The target is imidazole glycerol phosphate synthase subunit HisH from Turneriella parva.

Target sequence: MLRLGYPMSKNPRIALLDYGMGNIRSLQKAFEHLGATAKVTGDPREVEAADVLLLPGDGAFVRAMDNLRSRGLIDAIYGAHQKQKIIFGICIGFQLLFESSTEFTGAKGLGLVKGAITRLEKNAEAPAIPHIGWTTTEFKAKSRLGRGIHPHSMFYYVHSYAHRAEHMYAKATTSYGQMFTSVLEHENLFAAQFHPEKSHNAGLKLLANFLEAL

Starting nanobody, numbered sequentially along the chain: QVQLVESGGGLVQAGGSLRLACIASGRTSSTGVMAWFRQAPGKEREFVAAIYLIGDFTYYGESVKGRFTISRDNAKNTVYLQMNRLKPEDTAVYFCAAVKGHIGRSSLPGGYDFWGQGTQVTVSS

Predicted structure:
């Protein structure tokens, strides 16, 4: 149960934000398989009424921020954060929590998490950008999302940008030519750079752990 | 509609073991959660263990972690609770529970749609 400031109901209302950045149905279906209903919505009023926000998606950081802004979702997300409602960012949604990204000419994010998102560097151990495929993810012992996940489990990644450091709130890191933070947990904020809905049983286990953290 | 029938309860000495079974019948789903709860006289129902029907992911109450194991037989719609190193404080009526639709956190009894009648477990000192 989330402590401090937000009373979580027995059947929390989960909003799966639709802001035009794709990949929303697979995540919704993963939650349905776990017995949880995530309501797809782009309506700021429904977002404000929810207990849990899922910020999904893929694609460009700048476009994601523009879409959130043009659909009136920025203030709804900030309001949820101020009330200590759970926010779970996935893939591009992980990145949007940060203060900025160097993508294109640079852009500001939601600023809920300190730090910047920067481009992965190509090298012998990262011969292709974007990083696409299943990569071992290293969870810390204190991770709520990583509880009971087999060491060295692989998760599905598709991204060109990352937080290329071990963040102060990191609960998992991943290496692809360089180390980056792959899972972040702090108070009401949860985030994963990978796609748990595309990561087979390990991904489903992570989502089950998320439900149990509510 | 789902019907849940518990079995395997009884009297056992402290330090002993018991295995409870919960057989589900009726319309069941390959999704959702099944769980065990227990209730001692005069106390609130306490979460014991849960298993997600997809992936067989398991979760335990702190007082039983390491001593109890929840499992299931996919083919028989049966969930088991293996209880080892039993203590007198484990004495309670044990209830099987299931959800058909939406659930939040598996440890909250209000999220379950179906309940069995319970089976008594008594642990003597």
């Amino acid at each position: 149960m989330l402590r401090l400031g937000y009373p979580m109901s027995k059947n929390p209302r989960i909003a799966l934000l639709d802001y035009g950045m794709g990949n929303i149905r697979s995540l919704q279906k993963a939650f349905e398989h776990l017995g949880a209903t995530a309501k797809v919505t782009g309506d700021p009023r429904e977002v404000e009424a929810a207990d849990v926000l899922l910020l999904p998606g893929d694609g460009a950081f700048v476009r994601a921020m523009d879409n959130l802004r043009s659909r009136g979702l920025i203030d709804a997300i900030y309001g949820a954060h101020q009330k200590q409602k759970i926010i779970f960012g996935i893939c591009i949604g992980f990145q949007l929590l940060f203060e900025s990204s160097t993508e294109f000419t640079g852009a500001k994010g939601l600023g809920l998490v300190k730090g910047a998102i920067t481009r992965l560097e190509k090298n012998a151990e990262a011969p292709a950008i974007p990083h696409i495929g299943w990569t071992t993810t290293e969870f810390k012992a204190k991770s709520r999302l990583g509880r009971g996940i087999h060491p060295h489990s692989m998760f599905y990644y598709v991204h060109s940008y990352a937080h290329r450091a071990e963040h102060m709130y990191a609960k998992a890191t991943t290496s692809y030519g360089q180390m980056f933070t792959s899972v972040l947990e702090h108070e009401n904020l949860f985030a994963a750079q990978f796609h748990p809905e595309k990561s087979h049983n390990a991904g489903l286990k992570l989502l089950a752990n998320f439900l149990e953290a509510l | 509609q789902v019907q849940l029938v518990e079995s395997g309860g009884g009297l056992v000495q402290a330090g002993g073991s018991l295995r409870l079974a919960c057989i589900a019948s009726g319309r069941t789903s390959s999704t959702g959660v099944m769980a065990w709860f227990r209730q001692a006289p005069g106390k609130e129902r306490e979460f014991v263990a849960a298993i997600y029907l997809i992936g067989d992911f398991t979760y335990y109450g702190e007082s039983v972690k390491g001593r109890f194991t929840i499992s299931r037989d996919n083919a028989k719609n049966t969930v088991y609770l293996q209880m080892n190193r039993l203590k007198p404080e484990d004495t309670a009526v044990y209830f099987c529970a299931a959800v058909k639709g939406h659930i939040g956190r598996s440890s909250l009894p209000g999220g379950y749609d179906f309940w069995g009648q319970g089976t008594q477990v008594t642990v003597s000192s």

Every structure and binding effect here is computed rather than measured.

## Step 1: F57D and R105I

Problem: F57D with R105I in the nanobody: good idea or bad idea for binding?

Solution: Bad idea; predicted binding drops sharply. F57 rests against target L34, L204 and K205, and R105 against target M1, E212 and L214. The variant cannot be placed reliably. Aspartate probably suits that greasy patch poorly, though either mutation could be responsible. The starting design remains the current lead.

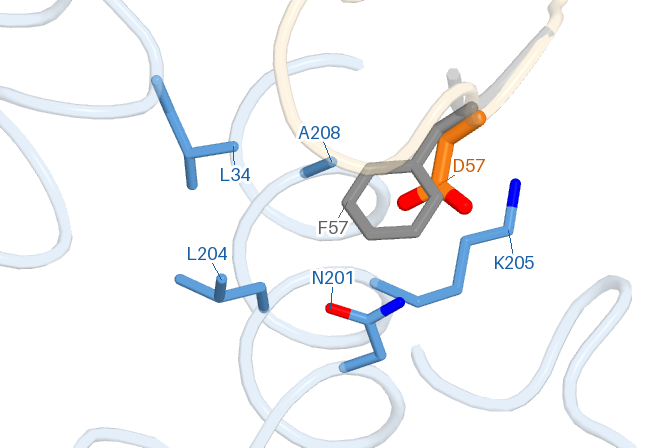
F57D overlaid on the earlier pose near target L34, L204 and K205, with the old side chain gray, the new one orange and target residues blue. Here and below, any dashes link polar atoms that lie close in one sampled model; some don't hold up in repeat predictions, and the text doesn't count them.

## Step 2: Y52L and Y59R

Problem: Could Y52L with Y59R boost predicted affinity?

Solution: No, it is predicted to reduce binding greatly. Both CDR2 tyrosines lie against the target helix at A208 and E212. Y52 hydrogen-bonds to target E212, and Y59 to target K205 and N209. No clear binding mode survives, perhaps because leucine lacks the hydroxyl and arginine brings positive charge toward target K205.

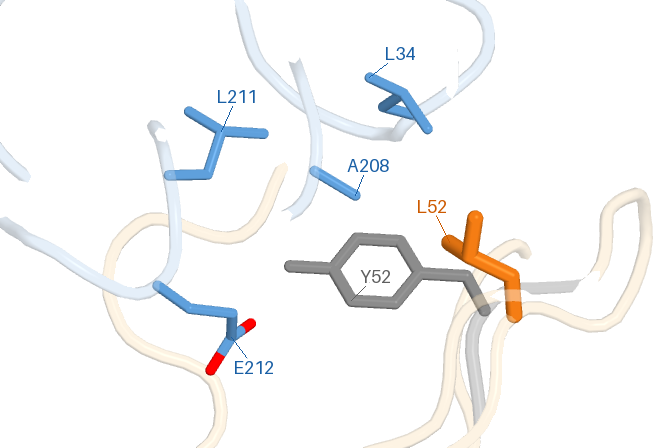
Y52L overlaid on the earlier pose near target L34, A208 and E212.

## Step 3: R105K and G111F

Problem: Is R105K with G111F predicted to improve on the current lead?

Solution: No, it is a big setback. In CDR3, lysine keeps R105's charge but loses its flat, hydrogen-bonding tip, while phenylalanine adds bulk where G111 only grazes target N11. The variant's placement is too uncertain to show which matters.

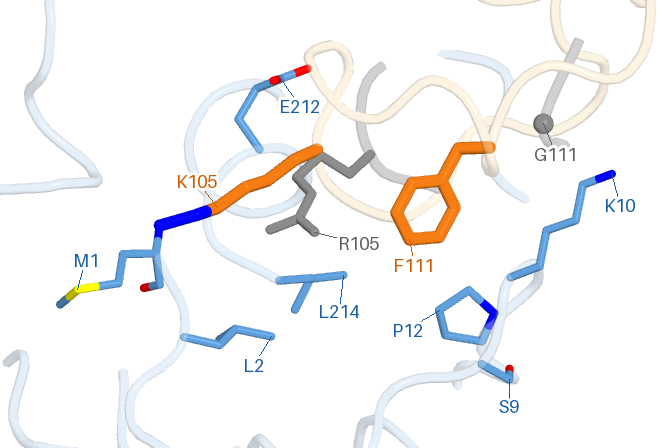
R105K and G111F with target M1, K10, E212 and L214.

## Step 4: I103T and S106K

Problem: Is I103T with S106K expected to bind more tightly or more loosely?

Solution: Far more loosely, the prediction says, and without a dependable pose. In CDR3, I103 makes a backbone hydrogen bond with target G35, which threonine could in principle keep. S106 holds target E212 through both backbone and side chain, and lysine may be too long to substitute despite its complementary charge.

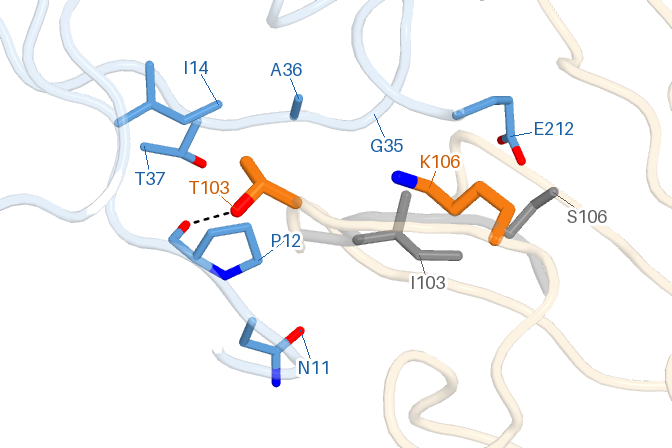
I103T and S106K with target G35, T37 and E212.

## Step 5: I103K and L108F

Problem: If we introduce I103K and L108F, should we expect improvement?

Solution: Yes, improvement is expected. Where I103 offers a backbone bond to target G35, K103 forms a salt bridge with target E212. F108 settles against target K10, which leucine only brushes. Charge pairing and a broader surface plausibly outweigh binder I54 losing touch with target L34, though neither mutation is tested alone. Both carry forward into the new lead.

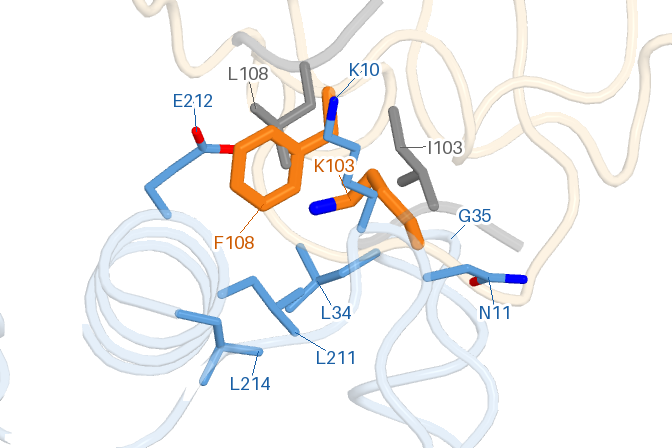
I103K and L108F with target K10, G35 and E212.

## Step 6: T31I and S107R

Problem: T31I with S107R: good idea or bad idea?

Solution: Bad idea; predicted binding drops. Position 31 in CDR1 has no stable contact before or after. R107, unlike serine, hydrogen-bonds to the target backbone at E212 and L214. Despite further gains elsewhere, binder K103 loses its salt bridge, I54 leaves target L204 and R105 stops leaning on target E212. That may be a poor trade, and neither mutation is kept.

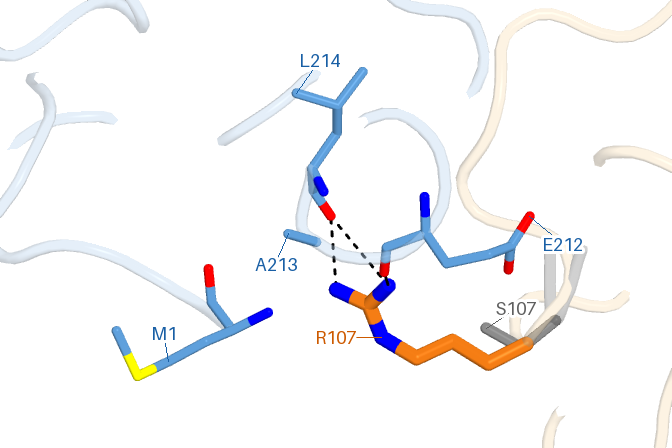
S107R with target E212, A213 and L214.

## Step 7: Y52R and G101R

Problem: Could Y52R with G101R strengthen predicted binding?

Solution: No, modelled binding weakens severely, leaving no convincing pose. Y52's ring sits against target L34, A208 and E212, and arginine's attraction to that glutamate may not replace the fit. G101 skims target G35, A36 and T37, where a long side chain may lack room.

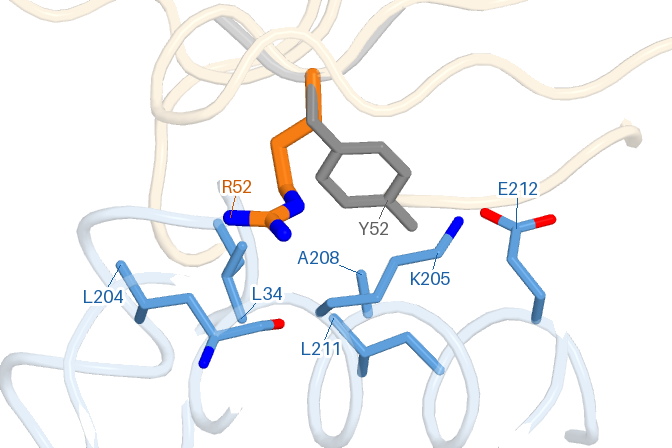
Y52R overlaid on the earlier pose near target L34, A208 and E212.

## Step 8: G55N and G111W

Problem: Is G55N with G111W predicted to beat the current lead?

Solution: No, it falls far behind. Position 55 stays marginal, moving from target N201 toward H33 and L34. W111 covers target S9 through P12, a loop that glycine hardly reaches, and binder F57 and H102 gain contacts too. But the K103 salt bridge and I54's contact with target L204 vanish again, suggesting that extra surface cannot compensate for them.

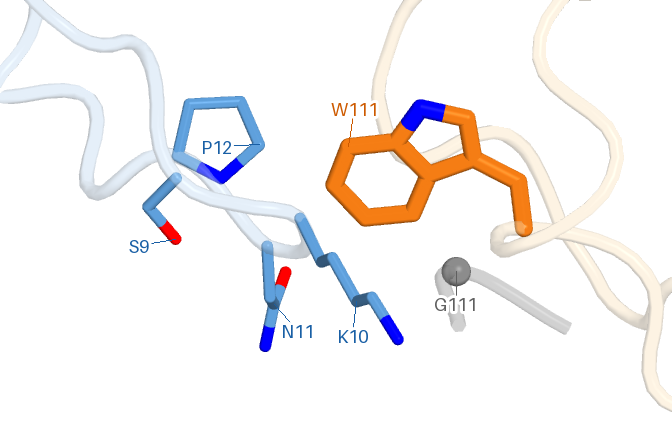
G111W with target S9, K10, N11 and P12.

## Step 9: G104E and S106N

Problem: Does G104E with S106N tighten or loosen modelled binding?

Solution: It loosens predicted binding greatly, and the complex becomes uncertain. G104 lightly touches target K10, P12 and L211, so glutamate may crowd that space. Asparagine may also disturb S106's hydrogen bonds to target E212.

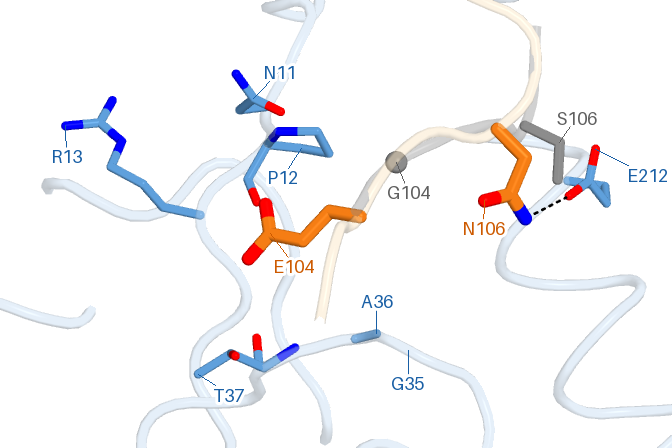
G104E and S106N with target N11, P12 and E212.

## Step 10: Y52R and K103G

Problem: Should we expect Y52R with K103G to improve the binder?

Solution: No, expect a steep decline. The pair removes two partners of target E212, the hydrogen-bonding tyrosine and the salt-bridging lysine. No trustworthy pose emerges, so arginine apparently cannot stand in for both.

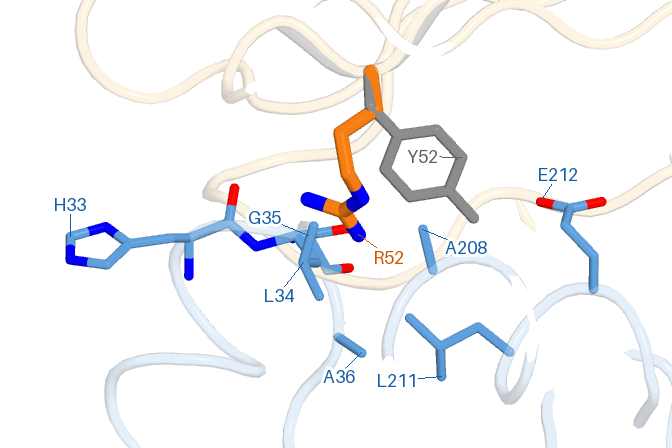
Y52R overlaid on the earlier pose near target L34, G35 and E212.

## Step 11: R105Y and S106L

Problem: R105Y with S106L: good move or bad?

Solution: Bad; computed binding plunges, with no settled placement. Although near the like-charged target R3, R105 hydrogen-bonds to the target backbone at E212 and L214. Tyrosine probably cannot reproduce that, and leucine lacks the hydroxyl that S106 offers target E212.

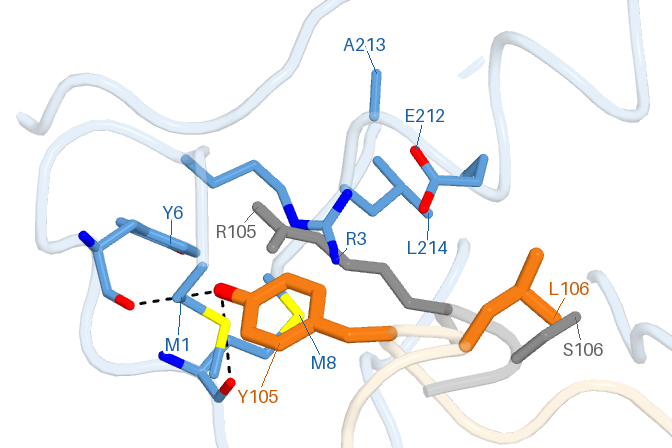
R105Y and S106L with target R3, E212 and L214.

## Step 12: K103Y and R105H

Problem: Could K103Y with R105H raise predicted affinity?

Solution: No, affinity is expected to fall a great deal. Tyrosine cannot form K103's salt bridge to target E212, and histidine, shorter and mostly neutral, may not reach target L214 as R105 does. Without a reliable structure, these explanations are tentative.

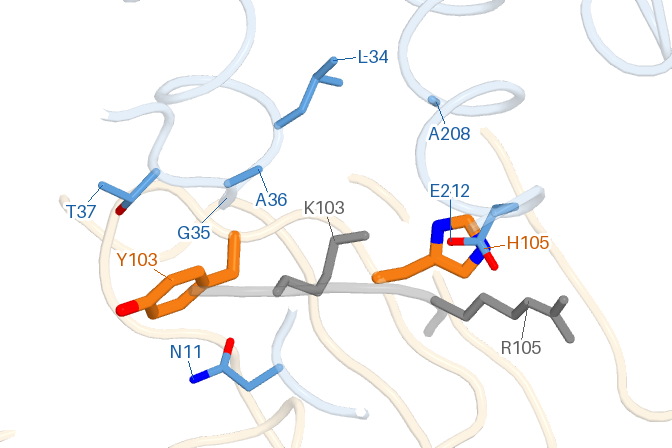
R105H and K103Y overlaid on the earlier pose near target N11, G35 and E212.

## Step 13: Y59D and S106N

Problem: Is Y59D with S106N a predicted improvement?

Solution: No, it is much worse, with no well-defined complex. Aspartate might attract target K205, but it lacks the ring that Y59 lays over target A208 and E212. S106N again puts serine's bonds to that glutamate at risk.

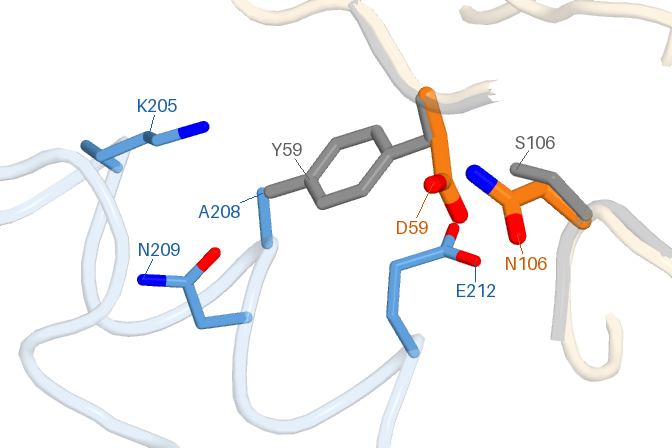
Y59D and S106N overlaid on the earlier pose near target K205, A208, N209 and E212.

## Step 14: F57W and R105D

Problem: Is F57W with R105D expected to grip more tightly or more loosely?

Solution: Much more loosely, as modelled, and its position is unresolved. Tryptophan may be too large for F57's place against target L204 and K205. R105D puts negative charge near target E212, which could be costly by itself.

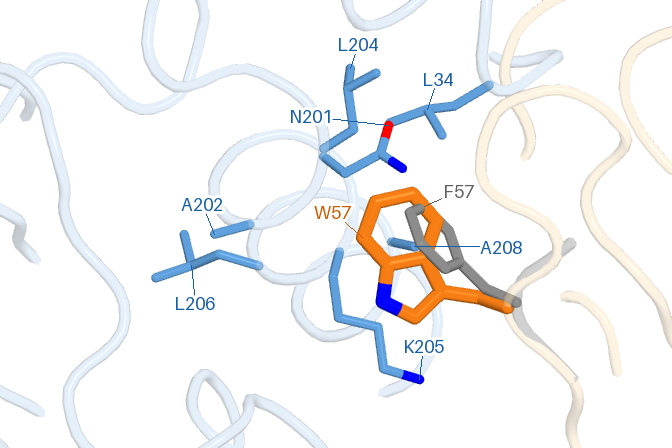
F57W overlaid on the earlier pose near target L34, L204 and K205.

## Step 15: Y52I and Y59K

Problem: With Y52I and Y59K, should we expect a better binder?

Solution: No, expect a large decline. As in step 2, both tyrosines facing target A208 and E212 are gone, and no credible pose remains. Isoleucine and lysine seem unable to match their mix of flat surface and hydrogen bonding.

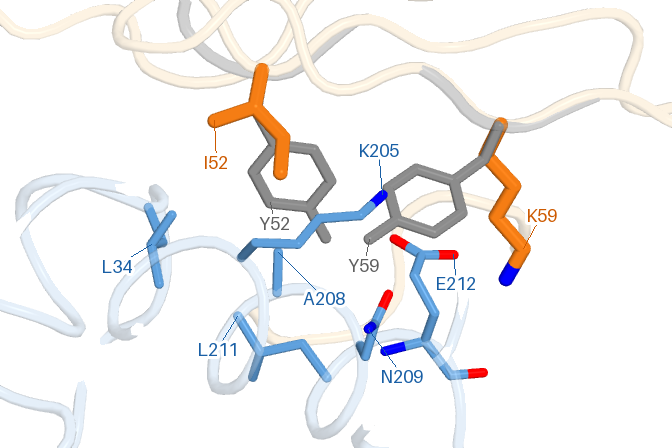
Y52I and Y59K overlaid on the earlier pose near target K205, A208 and E212.

## Step 16: G32S and S107R

Problem: G32S with S107R: good idea or bad idea?

Solution: Good idea; predicted affinity rises, and both mutations are kept. Their own contacts don't explain why. Position 32 in CDR1 still only skims target H33, L34 and G35, and position 107 has no lasting contact before or after. Elsewhere, binder R105 gains target M8 and Y59 nestles against target N209, while R105 and S106 each loosen their hold on target E212. The benefit may be indirect, and given step 6, S107R cannot be credited alone.

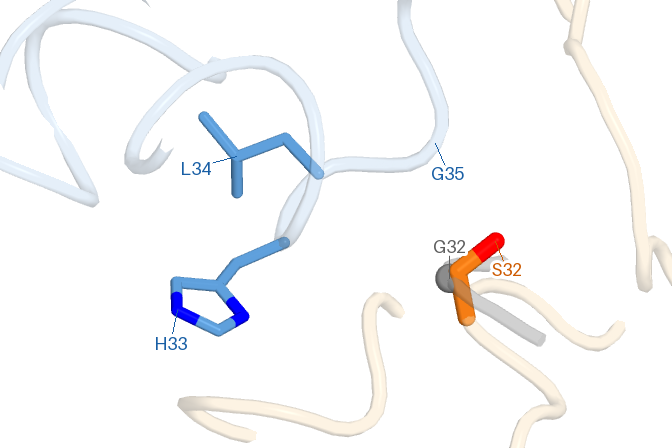
G32S with target H33, L34 and G35.

## The resulting design

The best design carries G32S, I103K, S107R and L108F, and is predicted to bind far better than the start, with a confidently modelled interface.

Final sequence: QVQLVESGGGLVQAGGSLRLACIASGRTSSTSVMAWFRQAPGKEREFVAAIYLIGDFTYYGESVKGRFTISRDNAKNTVYLQMNRLKPEDTAVYFCAAVKGHKGRSRFPGGYDFWGQGTQVTVSS

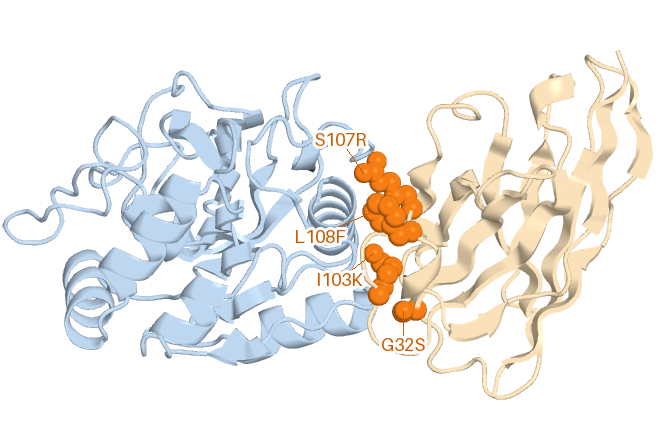
The final complex, with the target pale blue, the binder pale orange and the mutated side chains as orange spheres.

## What this target wants

The predictions favor surrounding target E212 with a tyrosine at binder position 52, a lysine at 103 and a small hydrogen-bonding serine at 106. Along the same target helix, binder Y59 bonds to K205 and N209, while the binder's hydrophobic I54 and F57 cover target L204. In CDR3, H102 bonds to target T37, arginine at 105 reaches the target backbone at M8 and L214, and an aromatic ring at 108 meets target K10.

Because mutations come in pairs, individual preferences remain inferences. Still, the predictions argue against replacing binder Y52, F57, Y59, R105 or S106, against bulky substitutes for its glycines at 101, 104 and 111, and against adding contacts at the expense of the K103 salt bridge.